# Fitting a nanobody to the strand and helices of a RelE toxin

A binder at this site on the addiction module toxin RelE, from an unclassified Candidatus Omnitrophota organism, faces several kinds of chemistry at once. A strand running from N3 to I6 offers backbone hydrogen bonds. The neighboring helices present nonpolar F11, L14, A29 and L32, bordered by the opposite charges of D33 and R36. The problem is to cover the nonpolar surface while satisfying the polar groups around it.

Target sequence: MYNLEISPSAFKYLEQLTKKHKNVADRIAYSLDRLRTEPLMGKKLMGELKGLRSLRVGDYRVIYCVVARKILIQVIKIGHRREIYT

Starting nanobody: QVQLQESGGGLVQAGESLRLSCAASGGDSGFPSMGWFRQAPGKEREFVASIEWFTGRTYAMDFVKGRFTISRDNSKNTLYLQMNSLKPEDTAVYYCAASRLWTSSFGEEDVDYWGQGTQVTVSS

Predicted complex (target, then binder):
Amino acid sequence: MYNLEISPSAFKYLEQLTKKHKNVADRIAYSLDRLRTEPLMGKKLMGELKGLRSLRVGDYRVIYCVVARKILIQVIKIGHRREIYT
Amino acid sequence: QVQLQESGGGLVQAGESLRLSCAASGGDSGFPSMGWFRQAPGKEREFVASIEWFTGRTYAMDFVKGRFTISRDNSKNTLYLQMNSLKPEDTAVYYCAASRLWTSSFGEEDVDYWGQGTQVTVSS
Repeated sequence: MYNLEISPSAFKYLEQLTKKHKNVADRIAYSLDRLRTEPLMGKKLMGELKGLRSLRVGDYRVIYCVVARKILIQVIKIGHRREIYT
Repeated sequence: QVQLQESGGGLVQAGESLRLSCAASGGDSGFPSMGWFRQAPGKEREFVASIEWFTGRTYAMDFVKGRFTISRDNSKNTLYLQMNSLKPEDTAVYYCAASRLWTSSFGEEDVDYWGQGTQVTVSS
């Protein structure tokens, strides 16, 4: 099982989402929990984002990478699909 | 700068209760894992209990199960430890701890920020 490190900005986004759209935030939290046993579940990203992965949760995306040598997932960003790559 | 501020310690008689609080403030003060450690004189600091912020799942050592309850107040960004049925062996400095690591196993090496500690003294 992998440990999961959440960037401050991703944490803040998820915390604020919990206040505005609790059901969506809960789905994202559940999906993050799943990454700890299924780290490669998200789609590989290409180009400038090579080395990162994107996990889809409804209209939202979780951008993360897997640091296999540390058995660690680093969540870089959480955001709406229309805004996540800007 | 992230700061963790404990409160609620003190001197009590065996069998009594205390509630410890830890307020997180400054910087990016949200953490996916928070918990309590304690250190008795002459002993190593030991894990007491922790909580996963987003799921609310809690973990506690067997020596405190049934007596201590860890909880959180999301609106106040505050962590609590309710300590019931206190015993003299619970006498220690209690430290609030926070980690950016979301883990089911919260060890001392995983702690990113420590509070200054609050003294709990339980007299017989």

All structures and binding outcomes described here come from computer prediction, not from experiment. Residues are numbered sequentially along each chain, without an antibody numbering scheme.

At the start, the nanobody's first binding loop, CDR1, rests D28 on target P8 and P32 on target F11. CDR2 adds W53 and F54 against F11, and its R57 forms a salt bridge with target D33. CDR3 follows the strand from R100 to T103. Each trial mutates the working design, the best so far, and is compared with it. Mutations always refer to the nanobody.

## The strand edge and the helical face

Trial 1 combines F31W, F54Y, W102Y and T103M, and predicted affinity is far lower. The variant has no reliable pose, so only the old contacts can guide interpretation. F31 grazes target F11, while F54 covers F11 and L14. W102 pairs its backbone with target L4 and packs against L4, I6, A29 and L32, a spread that tyrosine may not cover. Methionine also cannot reproduce the hydroxyl of T103, which hydrogen-bonds to target N3.

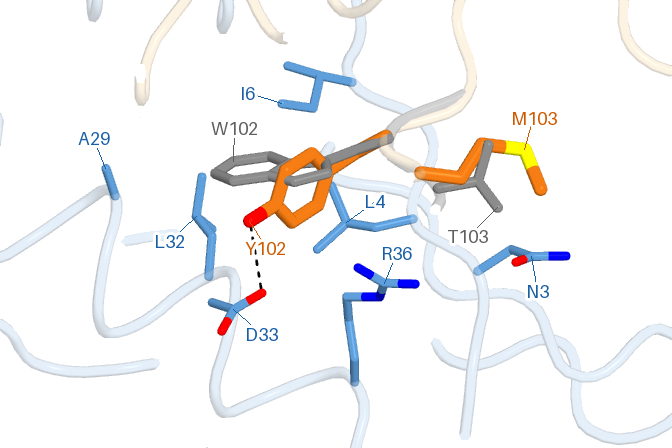
W102Y and T103M near target N3, L4, I6 and L32, with old side chains in gray, new ones in orange and target residues in blue. Each close-up shows one of several predicted models, with close polar atoms joined by dashes; the text counts only contacts that most of the models share.

Trial 2, P32L with R57H, underperforms in silico. Leucine extends the reach of position 32 from target F11 to L4, E5 and I6. Histidine, shorter than arginine and mostly uncharged, only brushes target D33. The lost salt bridge may outweigh the added packing.

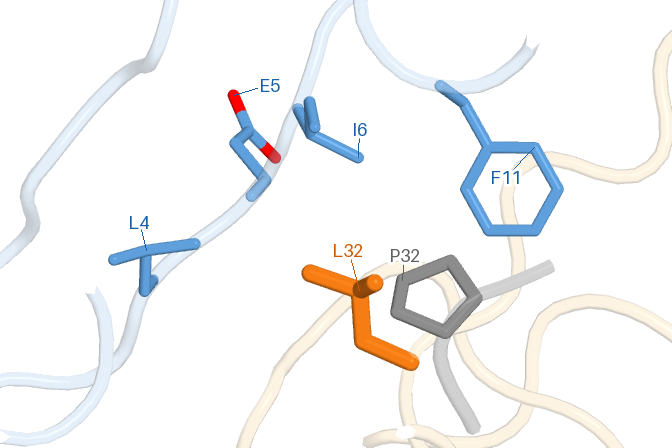
P32L beside target L4, E5, I6 and F11.

In trial 3, F54Y and R57Y give what is expected to be a weaker binder. No dependable pose emerges. Plausibly, a hydroxyl at 54 suits the nonpolar surface of target F11 and L14 poorly, and neutral tyrosine at 57 cannot replace the charge that paired with target D33.

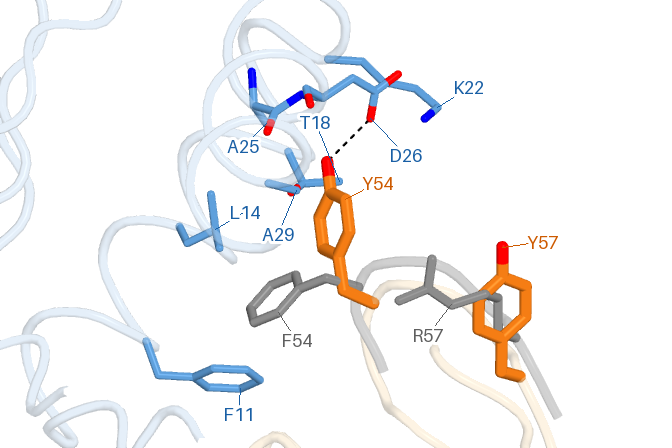
F54Y and R57Y near target F11, L14, D26 and A29.

Trial 4 introduces R57G and R100I, which are predicted to be highly damaging together. The variant cannot be placed with confidence. Glycine removes the side chain that reached target D33. R100 bonds to target I6 through its backbone, which isoleucine retains, although a branched side chain might alter the loop's shape.

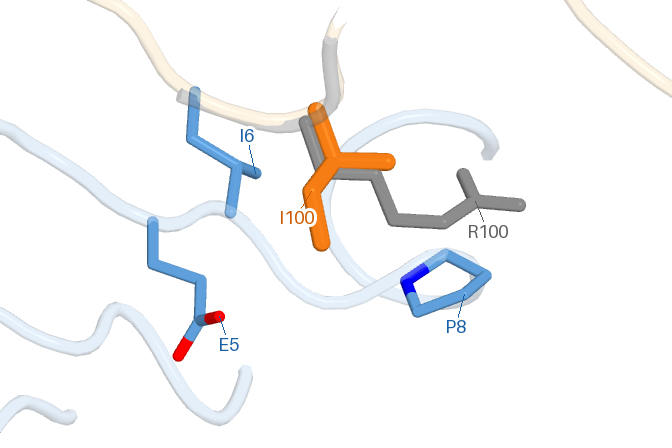
R100I beside target E5, I6 and P8.

With P32R, R100L, L101F and S104A, trial 5 underperforms by a wide margin in silico and leaves the pose uncertain. Arginine brings charge to a position that packed on target F11. The other mutations fall along CDR3, where R100 pairs with target I6, L101 lies on N3 and E5, and S104 skims M1 and R36. Their separate effects cannot be distinguished.

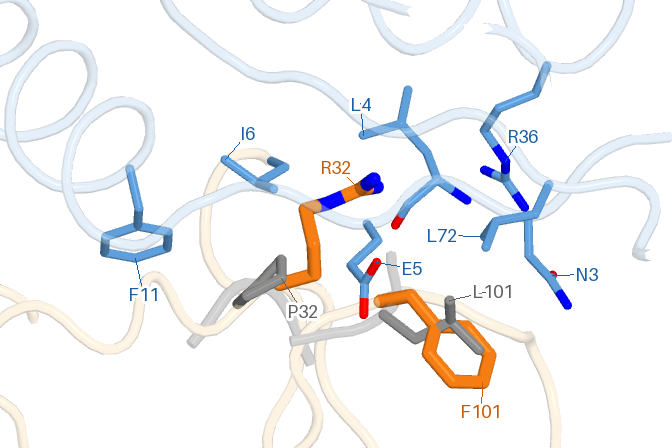
L101F and P32R, laid onto the earlier design's pose, near target N3, E5, I6 and F11.

Trial 6 makes D28P, W53F, F54Y and W102F, and a much weaker binder is expected. Again the pose is unresolved. Aromatic residues are not necessarily interchangeable: phenylalanine offers less surface than tryptophan, both against target F11 at position 53 and between strand and helix at 102. The D28 contact with target P8 and the F54 contact with L14 are also put at risk.

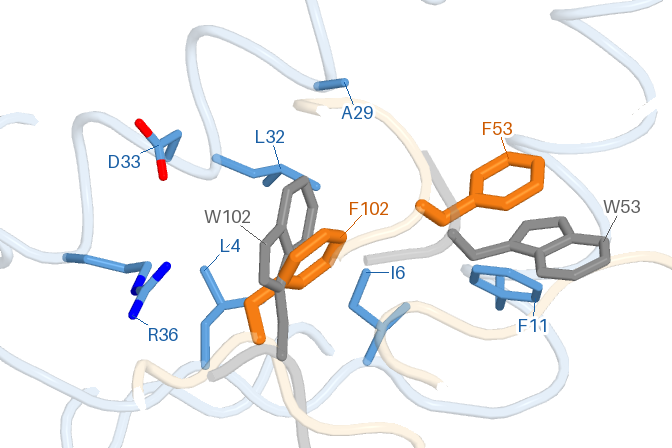
W102F and W53F near target L4, I6, F11 and L32.

## The charged rim and the neighboring strand

For R57Y and T103D in trial 7, predicted affinity is lower. Y57 makes only glancing contact with target Y30 and D33. D103 gives up the hydrogen bond to target N3 and forms a salt bridge with R36. Elsewhere, F54 gains packing on target E15, T55 on A29, and W102 hydrogen-bonds to D33. The new contacts apparently do not compensate for the old ones.

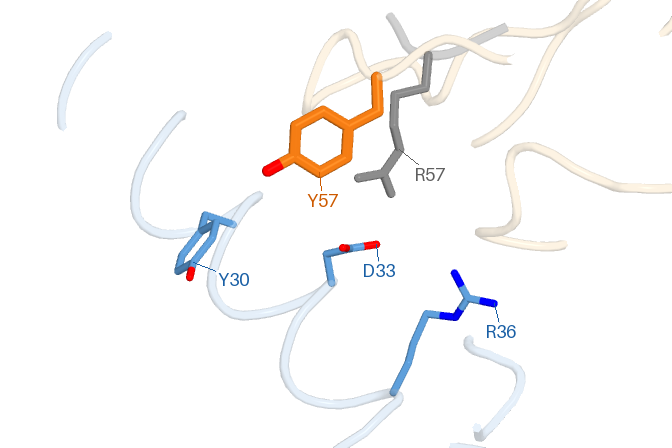
R57Y beside target Y30, D33 and R36.

Trial 8 applies E52S, F54I, L101D and S104I, a set predicted to be severely damaging. No convincing pose is found. Serine removes the negative charge of E52 near target D33, which might seem helpful. However, aspartate at 101 creates a similar mismatch beside target E5, and isoleucine replaces the ring lying on F11 and L14. S104 had little contact to lose.

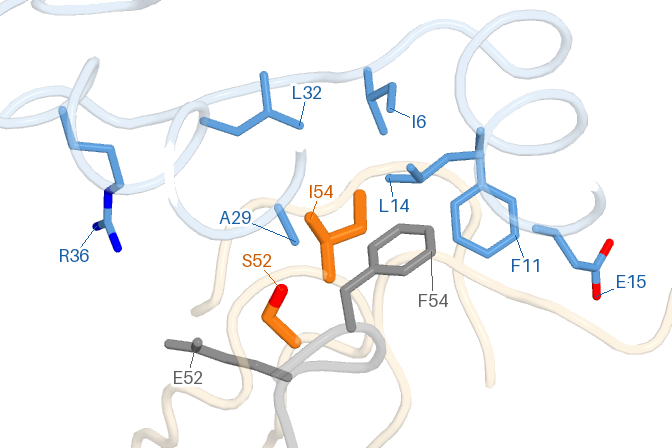
F54I and E52S near target F11, L14, A29 and R36.

The D28G and L101I variant of trial 9 underperforms in silico. Glycine loses the contact with target P8. Isoleucine, which branches closer to the backbone than leucine, keeps target N3 but no longer packs on E5. Reduced packing is a plausible cause, even though E52 no longer sits close to the like charge of target D33.

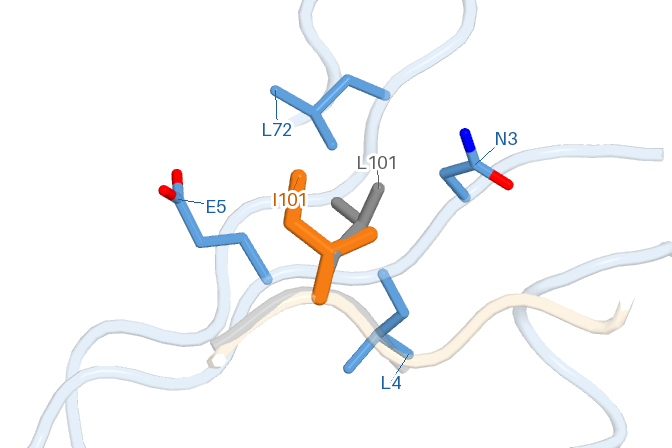
L101I beside target N3, L4, E5 and L72.

Trial 10 pairs R57Y with L101W, and predicted affinity falls sharply. Without a trustworthy pose, the explanation is tentative. Position 57 again lacks a charge for target D33, and tryptophan may fit poorly where leucine lay across target N3 and E5.

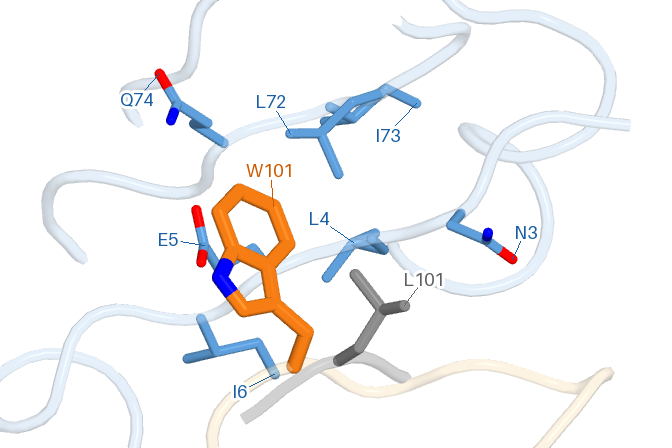
L101W, laid onto the earlier design's pose, near target N3, E5, L72 and Q74.

In trial 11, L101Y and W102Y yield what is expected to be a far weaker binder, with no settled pose. Both mutations fall where CDR3 meets the target strand, one enlarging the side chain over N3 and E5 and the other shrinking the one between L4 and L32. Either could disturb the backbone pairing. The starting nanobody remains the working design.

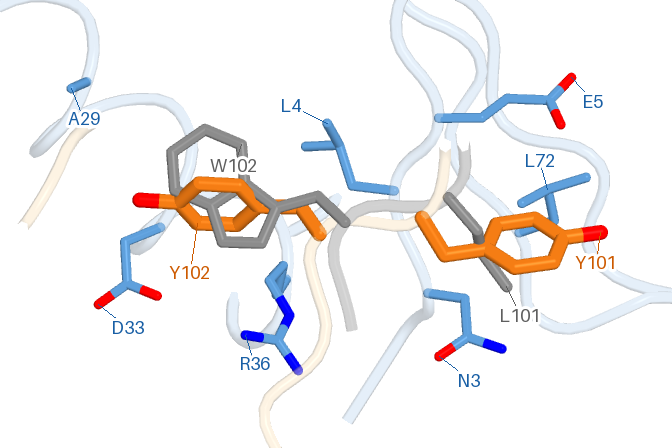
W102Y and L101Y near target N3, L4, E5 and D33.

## The surface around target I6 and F11

Trial 12 combines P32L with D110Y and outperforms the working design by a wide margin in silico. L32 packs on both I6 and F11 of the target, where proline reached only F11. In CDR3, D110 had no lasting contact, and Y110 just grazes target N3. F54 gains target A29, while D28 leaves P8.

The same leucine appeared in trial 2, so the different result points to its partner: R57H may be costly, D110Y may help, or both. Better nonpolar coverage is a reasonable contribution, but it is not isolated. Both mutations enter the working design.

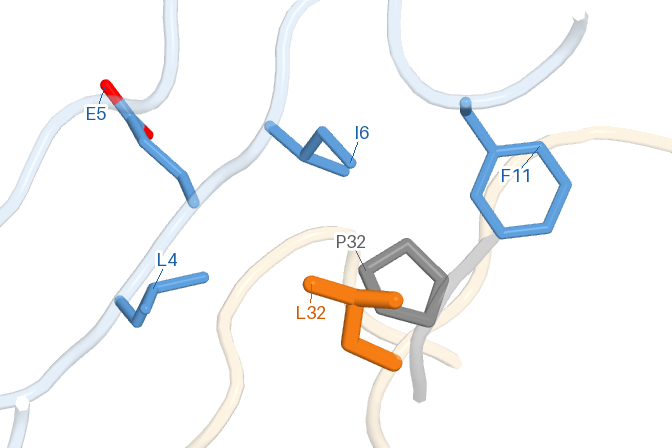
P32L among target L4, E5, I6 and F11.

Trial 13, G30N with F54L, is predicted to be advantageous. Glycine barely reached target F11, whereas N30 packs on P8 and F11 and hydrogen-bonds to the backbone of I6. Asparagine's small polar side chain suits this meeting of strand and helix. L54 keeps target L14 but loses F11 and A29, and D28 returns to P8. The contacts suggest that the gain comes from CDR1, and both mutations are carried forward.

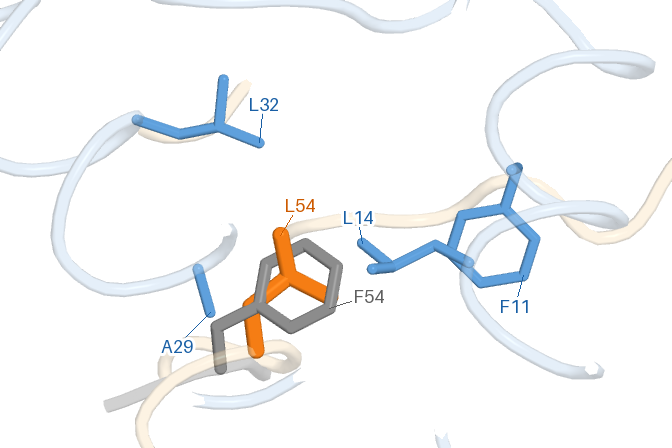
F54L near target F11, L14, A29 and L32.

With D28E, F31L, L54F and G107R, trial 14 is expected to give a stronger binder. Restored F54 spans target F11, L14 and A29 again. E28, L31 and R107 make no persistent target contact, so the touches of D28 on P8 and F31 on F11 disappear, and binder L32 loses target L4. The broad ring at 54 is the most visible explanation, although indirect effects of the others remain possible. All four mutations join the working design.

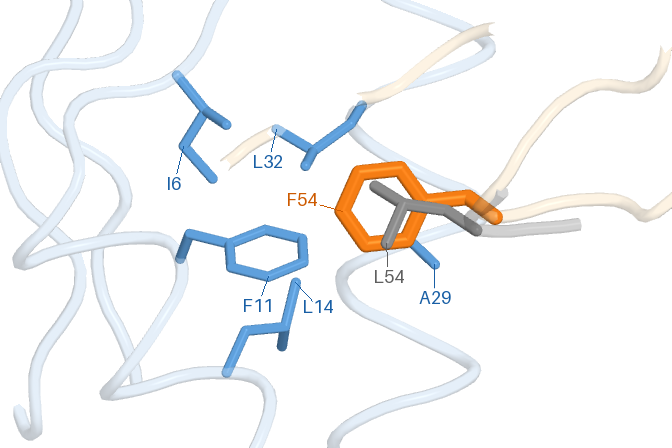
L54F near target I6, F11, L14, A29 and L32.

Trial 15 introduces S29W and T103I, and predicted affinity is lower. W29 packs on target F11, which serine scarcely touched. I103 still lies against target N3 but cannot make threonine's hydrogen bond. E28 gains target P8, binder L32 regains L4, and F54 trades A29 for E15. The added packing may fail to offset the lost polar contact, and the variant is set aside.

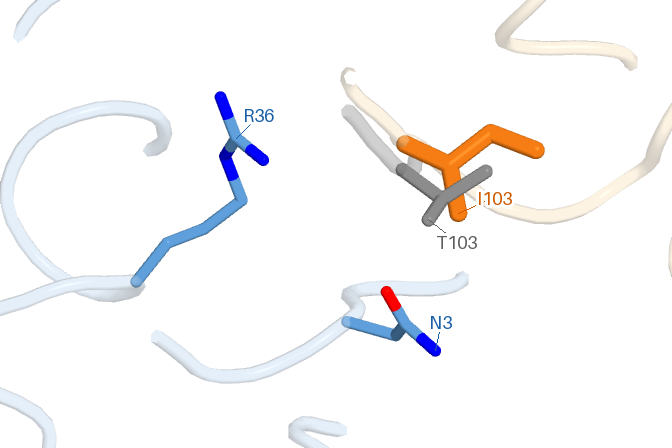
T103I beside target N3 and R36.

L32F and S104E, in trial 16, are predicted to be strongly damaging. The leucine packed on target E5, I6 and F11; phenylalanine lies along L4, E5 and I6 and loses F11. E104 packs on target M1 but forms no salt bridge with nearby R36. A poorly fitting ring or an unpaired charge could be responsible, though these modest contact changes do not fully explain so large a loss.

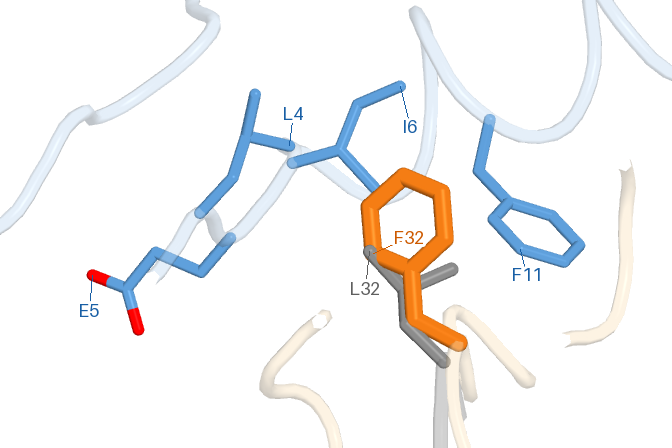
L32F beside target L4, E5, I6 and F11.

## CDR3 along the target strand

Trial 17 makes R100D, L101I, S104G and Y110E, and greatly underperforms in silico. The variant has no credible pose. In the working design, L101 packs on target E5, while R100, S104 and Y110 touch the target only lightly. New acidic side chains near E5 may be repelled, and glycine may loosen the loop.

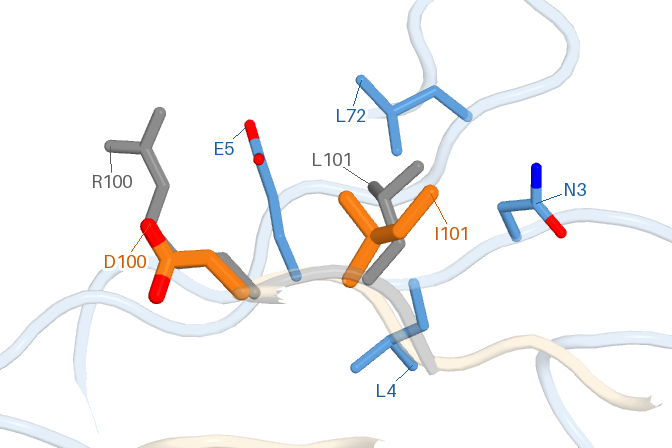
L101I and R100D, laid onto the earlier design's pose, near target N3, L4, E5 and L72.

Trial 18 pairs L101T with W102L, and a much weaker binder is expected. T101 adds packing on target N3 and a hydrogen bond to E5. L102 preserves the backbone bond to target L4 and packing on L4 and R36, but loses tryptophan's contacts with L32 and D33. Elsewhere, T55 gains target D33, Y110 hydrogen-bonds to N3, and F54 loses F11. Extra hydrogen bonds seem unable to replace the lost aromatic packing.

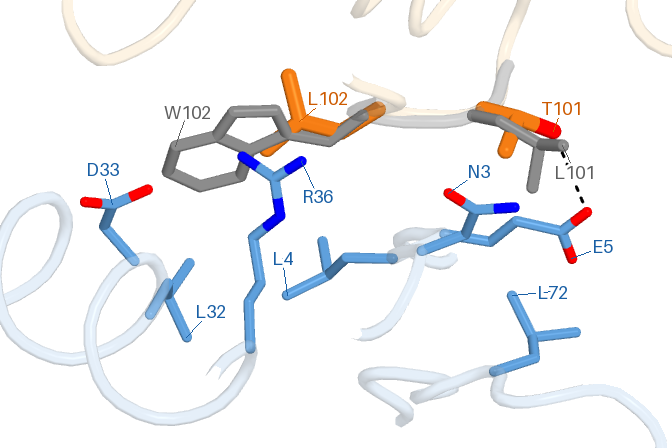
W102L and L101T near target L4, E5, L32 and D33.

## What the target asks of a binder

The best design is that of trial 14, carrying D28E, G30N, F31L, P32L, G107R and D110Y. Its predicted affinity is far higher than that of the starting nanobody, and its interface is modelled with confidence.

Final nanobody: QVQLQESGGGLVQAGESLRLSCAASGGESNLLSMGWFRQAPGKEREFVASIEWFTGRTYAMDFVKGRFTISRDNSKNTLYLQMNSLKPEDTAVYYCAASRLWTSSFREEYVDYWGQGTQVTVSS

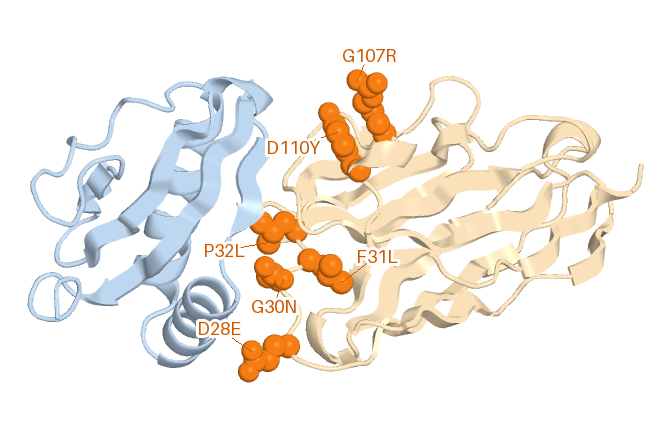
The final complex, with the target in pale blue, the nanobody in pale orange and side chains that differ from the start as orange spheres.

Every trial changes several residues, so preferences at single positions are inferences. Along the target strand, the predictions favor leucine at 101 over E5 and threonine at 103 for its hydrogen bond to N3. Between them, tryptophan at 102 pairs with the backbone of target L4 and reaches across to L32, D33 and R36. Every variant that replaces this tryptophan fares far worse.

Around target F11, they favor close nonpolar coverage from binder L32, W53 and F54, with asparagine at 30 bonding to the backbone of target I6. At the charged rim, they favor keeping arginine at 57 for target D33, while binder E52 pairs with target R36 in the final model.

The predictions argue against shrinking W102, removing the charge at 57 or the hydroxyl at 103, and putting an aromatic ring or an acid at 101. Tyrosine at 54 and arginine or phenylalanine at 32 also appear only in poorer variants. Added contacts are best avoided when they come at the cost of these anchoring interactions.